Client: The target is inosine triphosphate pyrophosphatase: MTILQSILFVTGNKHKLADVKNILGDRFEIKNHDYDLPEIQGSVKEVVLEKCKAAAEIVKGPVLVEDTWLGYKAMNGLPGPYVKWFLNSVGPDGLYRMVSAFDTKEAQAGCTFGYTKGPGKPIHLFEGILDGQVVPPRGSNGFGWNSIFQPNGHKHTYAEMTDEERNSCSHRYLAAMKLRDFLESEKN

The starting minibinder is: SMTLAEQIRRAARKLDPEYLRELREFIRIFADAARRQGRPRARVGDEVVDFDELLRVVEEALAQ

Predicted structure:
């Protein structure tokens, strides 16, 4: 009988949940609850720390939270952690057009997980960063800005990849591997 | 290195008015969100950015 360690992932984003289950579900039972967490303005670290603290206060136990960012080199890292606001307003086409006339389309996709064992306990951050290019939208398999991000070393956007392909190389995969290593090193 | 305002001002010389109006709208989204949260400035990379300043930079370029 194998008992998987449970992780409570506090998110309202069903697509992020599906990706985390795809990446980690063979080693962890991924539980989910959607709590209304504060959306502050700040650095990625500040945002994740505040989310994690708020989630821990509600749950009164171990929690995992996440924030995603997309940074354009030509714009000193914008949209950054604010990419959701841009996406909701102008869609993937608009996110591409934001940078389309600049000299470089280089970008970084980032995922930061925050994990804590409970209120007042240390908050651990796990960051995955993947370099790529912003391109005109291609592909229909994905969500958010997946259709405009082509990772370096790949011929396809995230939205042209299968879920399995994306979840074996993505910024979220990279962050999740660090989280996995941390949790497995704590076996007690 | 150049601030984000300086980079936008430089790039604006090459952008046609249609793209510049779209850029203004993107920046307005940030500015509105920042004002609603009571935080008119945000860290972007290593700099603290005033989104109302960025909006003024784009609007000046459109007026030319």

Consultant: All the structures and binding effects discussed here are predictions, not measurements.

Client: How does the binder fare with Glu22→Tyr + Ala42→Ser? Glu22, in helix 2, forms a salt bridge with target Arg97, and Ala42, in strand 1, rests on target Tyr82.

Consultant: It ranks about the same, so the start remains the running best. Tyr22 lies against target Val90, and Ser42 hydrogen-bonds to target Gln41. New contacts may offset the lost bridge.

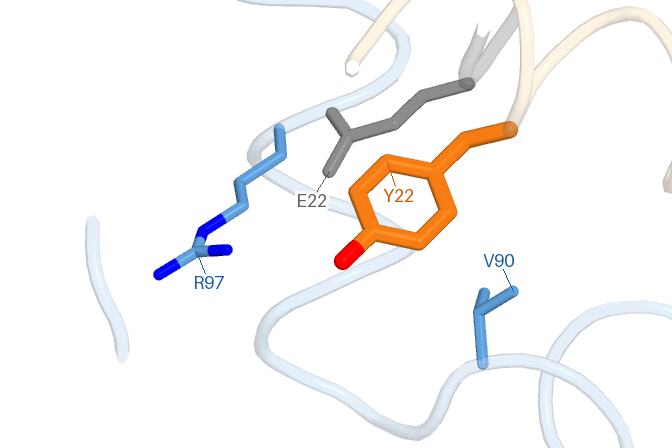
Glu22→Tyr near target Val90 and Arg97, with the old side chain gray, the new one orange and target residues blue. Each close-up shows one of several predicted models, with close polar atoms joined by dashes; the description keeps to bonds found in a majority of the models.

Client: What about Leu4→Pro + Phe26→Met + Phe30→Met? Leu4, in helix 1, touches target Met75. In helix 2, Phe26 covers target Val90, Gly94, Arg97 and Met98, and Phe30 meets target Tyr82, Trp85 and Phe86.

Consultant: This mutant ranks worse and has no reliable placement on the target. Proline may disturb helix 1, and losing the rings may loosen the packing, but the effects cannot be separated.

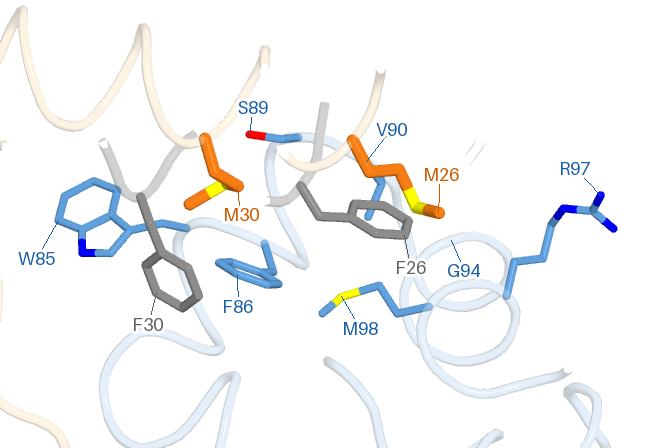
Phe26→Met + Phe30→Met, with target residues including Trp85, Phe86 and Met98.

Client: And Leu4→Asp + Leu23→Trp? Leu4 sits on target Met75, which Leu23 only grazes from helix 2.

Consultant: By the score it is inferior, and its docking is uncertain. A charge beside a nonpolar patch or crowding by tryptophan could be responsible.

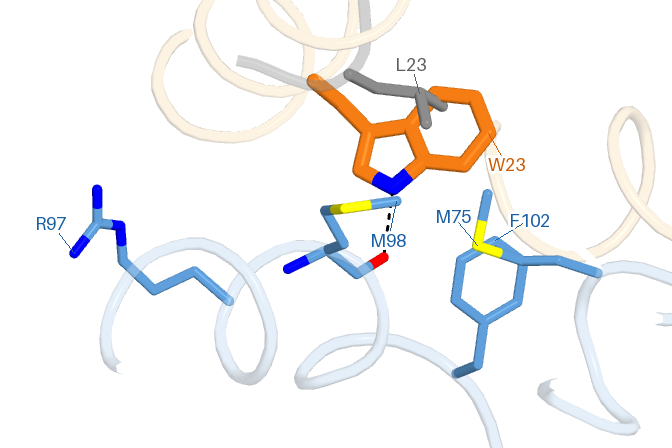
Leu23→Trp, with target Met75, Arg97, Met98 and Phe102.

Client: Next is Glu22→Arg + Ile29→Val + Ala34→Val, all in helix 2. Glu22 pairs with target Arg97, Ile29 touches target Ser89, and Ala34 scarcely reaches target Gln41.

Consultant: It ranks worse, with no dependable pose to inspect. Repulsion between binder Arg22 and target Arg97 is one possible cause.

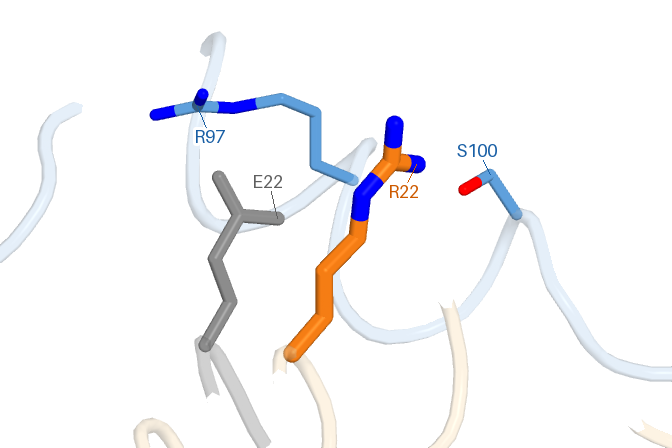
Glu22→Arg, with target Arg97 and Ser100.

Client: What does Gln7→Arg + Phe30→Met + Ala33→Glu do? Gln7, in helix 1, hydrogen-bonds to target Asn76. Phe30 lies on the target's aromatic cluster of Tyr82, Trp85 and Phe86, and Ala33 touches that same tryptophan.

Consultant: It ranks better and becomes the running best. All three positions keep those partners, Met30 adds a backbone hydrogen bond to target Gln41, and binder Tyr19 reaches target Arg97. Flexible methionine may fit the cluster well, but no single edit can take the credit.

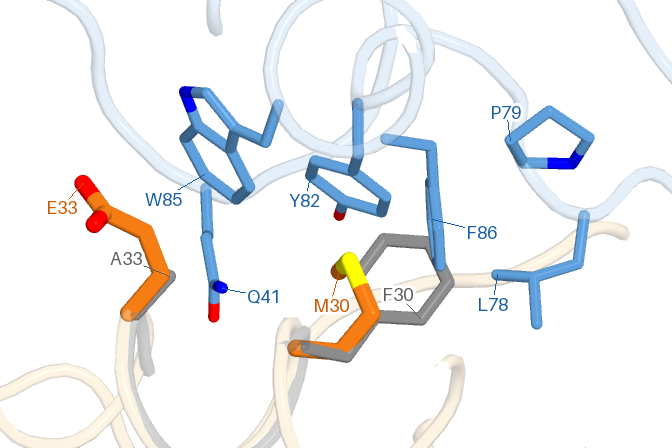
Phe30→Met + Ala33→Glu, with target residues including Gln41, Tyr82, Trp85 and Phe86.

Client: How about Lys14→Ser + Gln37→Glu? Lys14, in helix 1, has no lasting target contact. Gln37, in helix 2, hydrogen-bonds to the target backbone at Glu39 and Gln41 and touches target Ile40 and Trp85.

Consultant: The mutant is inferior by the score. Ser14 stays unengaged, and Glu37 merely rests against target Gln41. A carboxylate cannot donate hydrogen bonds as an amide does, which may explain the decline.

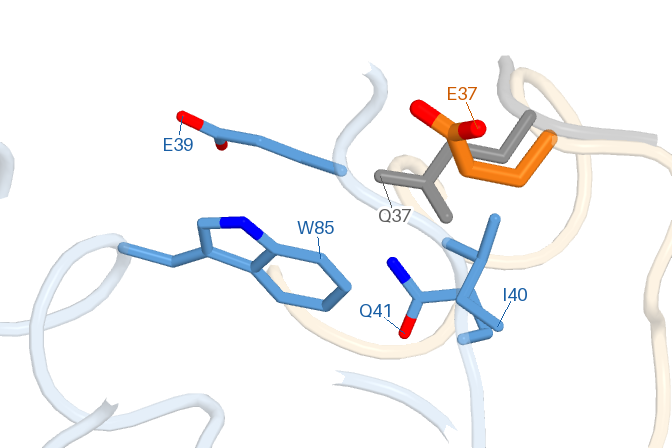
Gln37→Glu, with target Glu39, Ile40, Gln41 and Trp85.

Client: And Glu33→Arg alone? Glu33 lies against target Trp85.

Consultant: Reversing the charge ranks worse. Arg33 still touches the tryptophan, but binder Met2, Phe26 and Met30 lose target Asn76, Val90 and Phe86, respectively, while Phe26 gains target Pro79. The longer, positive side chain may alter how the helix sits.

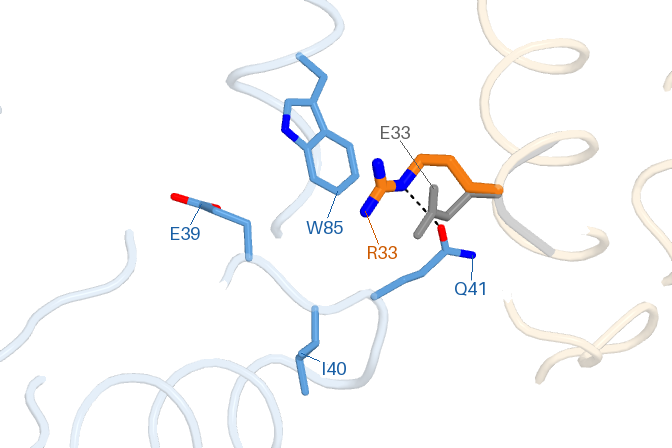
Glu33→Arg near target Gln41 and Trp85, with the old binder laid onto the new pose.

Client: What of Met2→Tyr + Phe26→Trp? Met2, in the opening loop, bonds through its backbone to target Asn76. Phe26 touches target Phe86, Val90, Gly94 and Met98.

Consultant: The ranking is essentially level, so neither edit is kept. Tyr2 retains the bond, which needs no particular side chain. Trp26 trades target Gly94 for Leu78, suggesting room for a larger ring without a clear benefit.

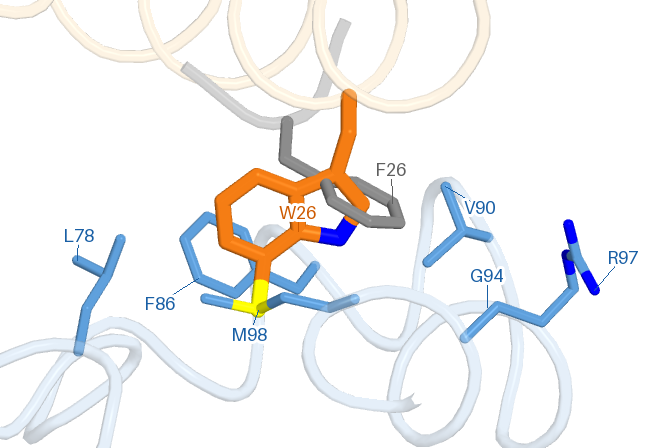
Phe26→Trp, with target residues including Leu78, Phe86, Val90 and Met98.

Client: Then Tyr19→Phe + Leu23→Met + Met30→Arg? Tyr19, in helix 2, hydrogen-bonds to the target backbone at Arg97, Met98 and Val99. Leu23 brushes target Met75, and Met30 sits on the aromatic cluster.

Consultant: This combination ranks worse. Phe19 packs around target Arg97 without those bonds, Met23 reaches target Phe86 and Met98, and Arg30 leaves the cluster for target Gln41. The missing hydroxyl and the lost packing on the cluster are both plausible costs.

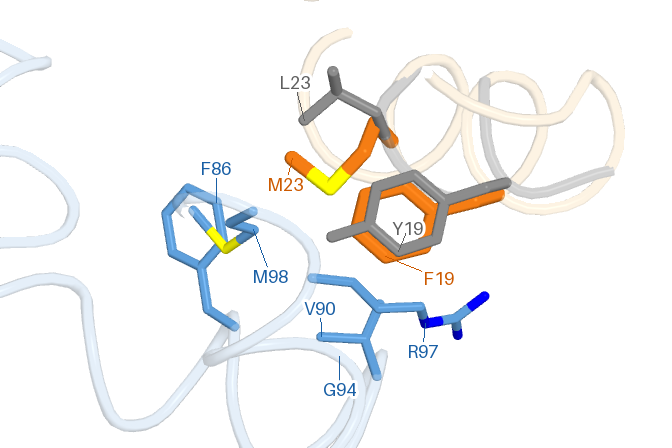
Tyr19→Phe + Leu23→Met near target Phe86, Arg97 and Met98, with the old binder overlaid on the new pose.

Client: What happens with Leu23→Tyr + Ala34→Leu? The old residues hardly reach target Met75 and Gln41, respectively.

Consultant: It ranks far better and is the new running best. Tyr23 rests on target Met75 and Phe102, Leu34 meets target Trp85, and binder Arg43 gains target Gly42. Either larger side chain could be filling empty space at the interface.

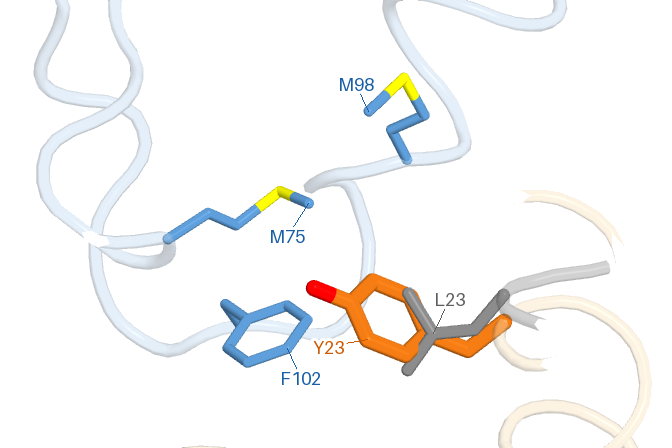
Leu23→Tyr, with target Met75, Met98 and Phe102.

Client: And Leu15→Tyr? This loop residue lightly touches target Ala101 and Phe102.

Consultant: By the score it is far inferior. Tyr15 hydrogen-bonds to target Asp103, but binder Ala11 loses target Phe102 and binder Tyr19 loses its bond to target Arg97. Accommodating the ring may displace its neighbors.

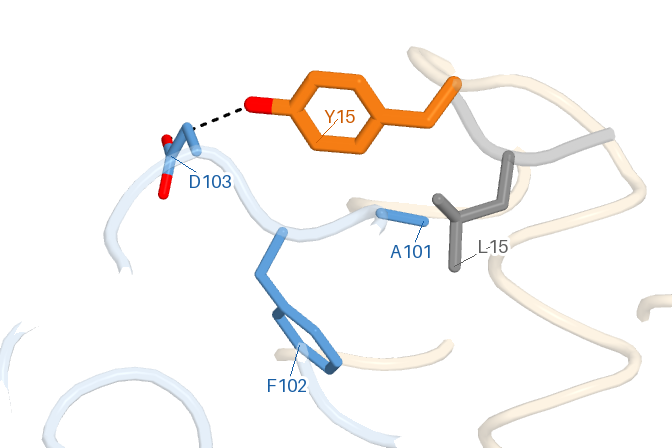
Leu15→Tyr, with target Ala101, Phe102 and Asp103.

Client: What about the reversion Tyr23→Leu? Tyr23 contacts target Met75 and Phe102.

Consultant: It is superior by the score and becomes the running best. Leu23 keeps only target Phe102, so the contacts do not explain the gain. However, Ala34→Leu is now all that remains of the earlier pair, which isolates it as beneficial, probably through nonpolar packing against target Trp85.

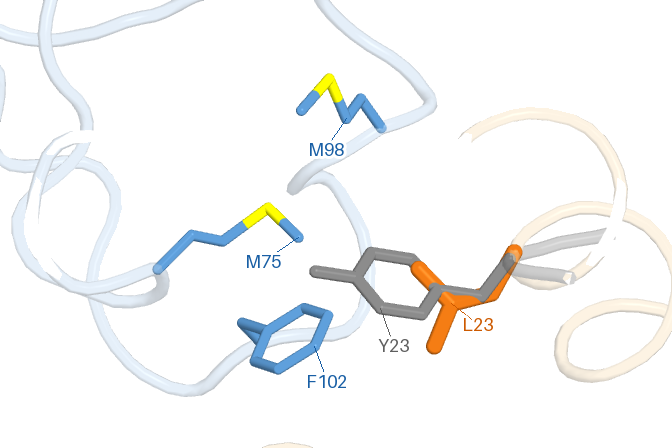
Tyr23→Leu, with target Met75, Met98 and Phe102.

Client: How does Lys14→Arg + Glu18→Arg + Val44→Ala fare? The first two have no persistent target partner, while Val44, in strand 1, touches target Asn76 and Leu78.

Consultant: It ranks far worse, although Arg14 forms a salt bridge with target Asp103 and binder Gly45 bonds to the backbone of target Asn76. Ala44 keeps only target Leu78. Thinner packing or the added positive charge may be the cost.

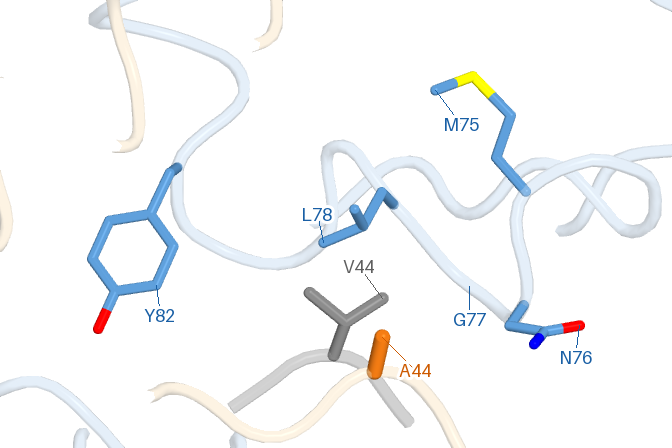
Val44→Ala, with target residues including Asn76, Gly77 and Leu78.

Client: And Leu4→Ile + Glu33→Gln? The old residues lie on target Met75 and Trp85, respectively.

Consultant: These conservative edits rank far worse. Both contacts persist, Ile4 adds target Asn76, and binder Val44 exchanges target Asn76 for Gly77. Such small changes do not account for so large a drop.

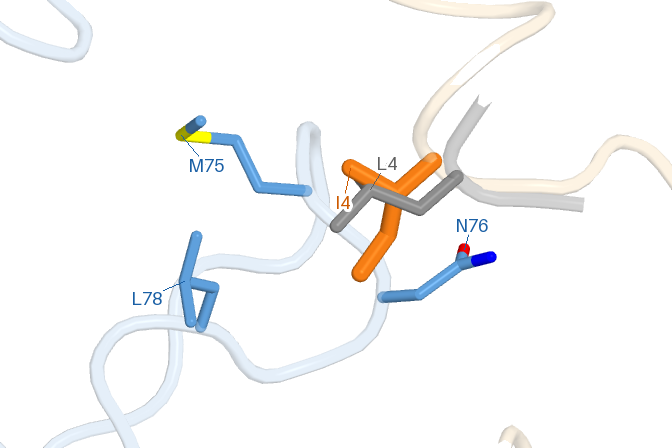
Leu4→Ile, with target Met75, Asn76 and Leu78.

Client: Next is Arg7→Trp + Gln37→Tyr + Glu47→Asn. Arg7 and Glu47, the latter in strand 2, hydrogen-bond to target Asn76, and Gln37 touches target Trp85.

Consultant: The result is far inferior by the score. Trp7 turns to target Ala101 and Phe102, and Tyr37 adds a bond to target Glu39. Target Asn76 loses its hydrogen bonds with binder positions 2, 7 and 47, which probably outweighs the new contacts.

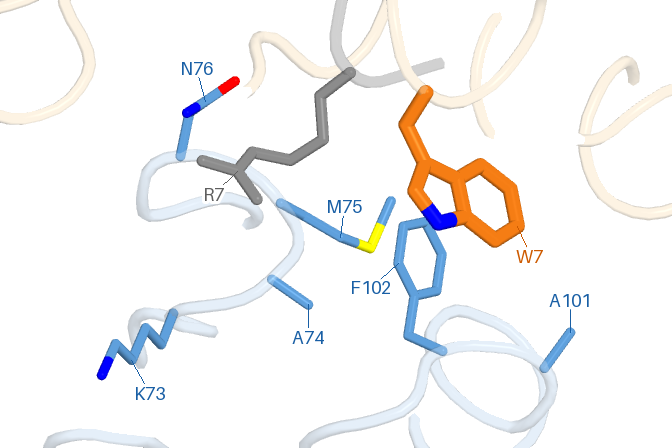
Arg7→Trp, with target residues including Asn76, Ala101 and Phe102.

Client: What does Glu22→Ile do alone? Glu22 makes the salt bridge with target Arg97.

Consultant: It ranks far worse. The binder shifts, with Ile22 settling on target Trp85, Ser89 and Val90, and binder Phe26 losing that valine. The earlier Tyr22 mutant stays level without the bridge, so the shift may matter more than the lost charge pair.

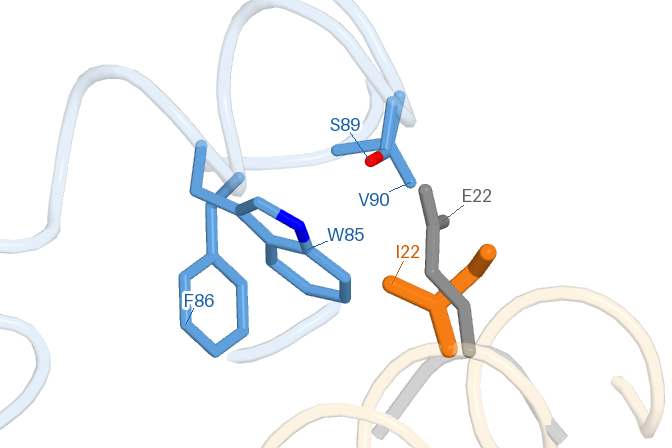
Glu22→Ile near target Trp85, Phe86, Ser89 and Val90, with the old binder superimposed on the new pose.

Client: How about Tyr19→Ser + Val44→Ala? Tyr19 bonds to the target backbone at Arg97 and Met98 and touches target Ala101. Val44 meets target Asn76 and Leu78.

Consultant: This pair ranks worse. Ala44 keeps both partners, while Ser19 makes no stable contact. Serine is probably too short to deliver its hydroxyl, though the smaller Ala44 may also contribute.

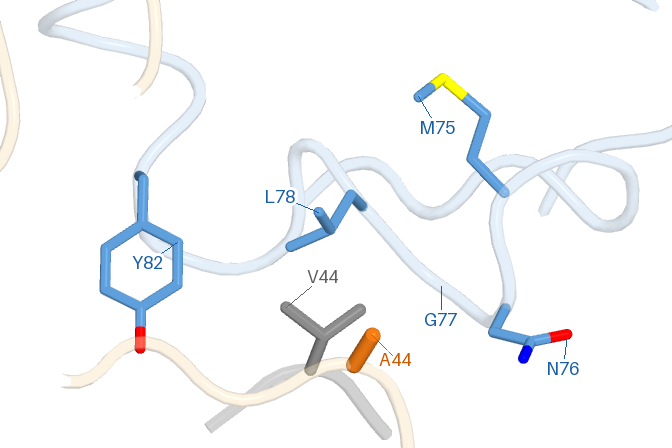
Val44→Ala, with target residues including Asn76, Leu78 and Tyr82.

Client: And Leu4→Phe? Leu4 rests on target Met75.

Consultant: Phenylalanine is inferior by the score. It also reaches target Asn76 and Leu78, but binder Phe26 leaves target Val90, Gly94 and Arg97 for Met75, Leu78 and Phe86. The extra bulk seems to disturb the packing of helix 2.

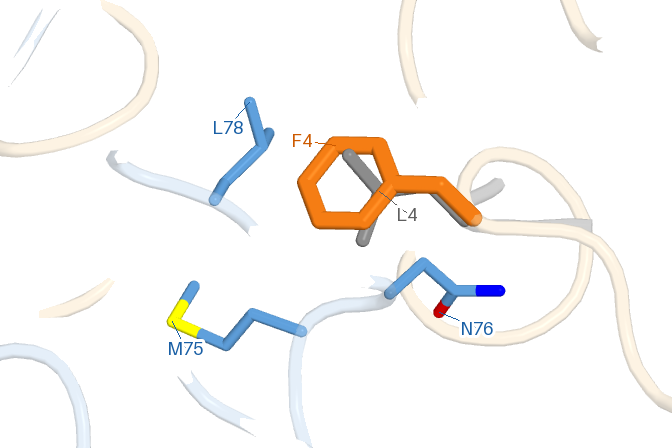
Leu4→Phe, with target Met75, Asn76 and Leu78.

Client: Which design is best overall?

Consultant: The one carrying Gln7→Arg + Phe30→Met + Ala33→Glu + Ala34→Leu, which ranks far better than the start and has a confidently predicted interface: SMTLAERIRRAARKLDPEYLRELREFIRIMADELRRQGRPRARVGDEVVDFDELLRVVEEALAQ

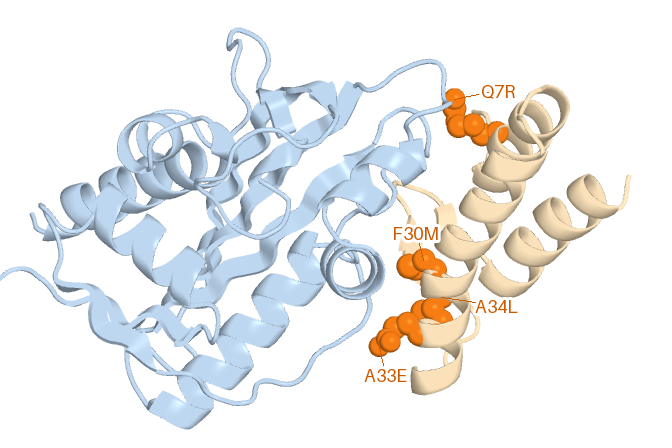
The whole final complex, with the target pale blue, the binder pale orange and side chains that differ from the start as orange spheres.

Client: So what does this target want from a binder?

Consultant: The predictions favor a helix that covers the target's nonpolar surface. The best-supported gain is binder Leu34 against target Trp85. Alongside it, binder Ile29 and Met30 meet the aromatic cluster, and an aromatic ring at binder position 26 covers target Val90 and Met98. At the edges, medium-sized nonpolar side chains are favored: binder Leu4, Leu15, Leu23 and Val44.

The favored design also has polar anchors. Binder Arg7 and Glu47 hydrogen-bond to target Asn76, binder Tyr19 reaches the target backbone, and binder Glu22 pairs with target Arg97. Binder Glu33 and Gln37 flank target Trp85. Much of the support for these comes from combined edits, so it is less certain.

The predictions argue against aromatic rings at binder positions 4, 15 and 23, arginine at 33 and isoleucine at 22. Added contacts tend not to pay when they come at the expense of existing ones.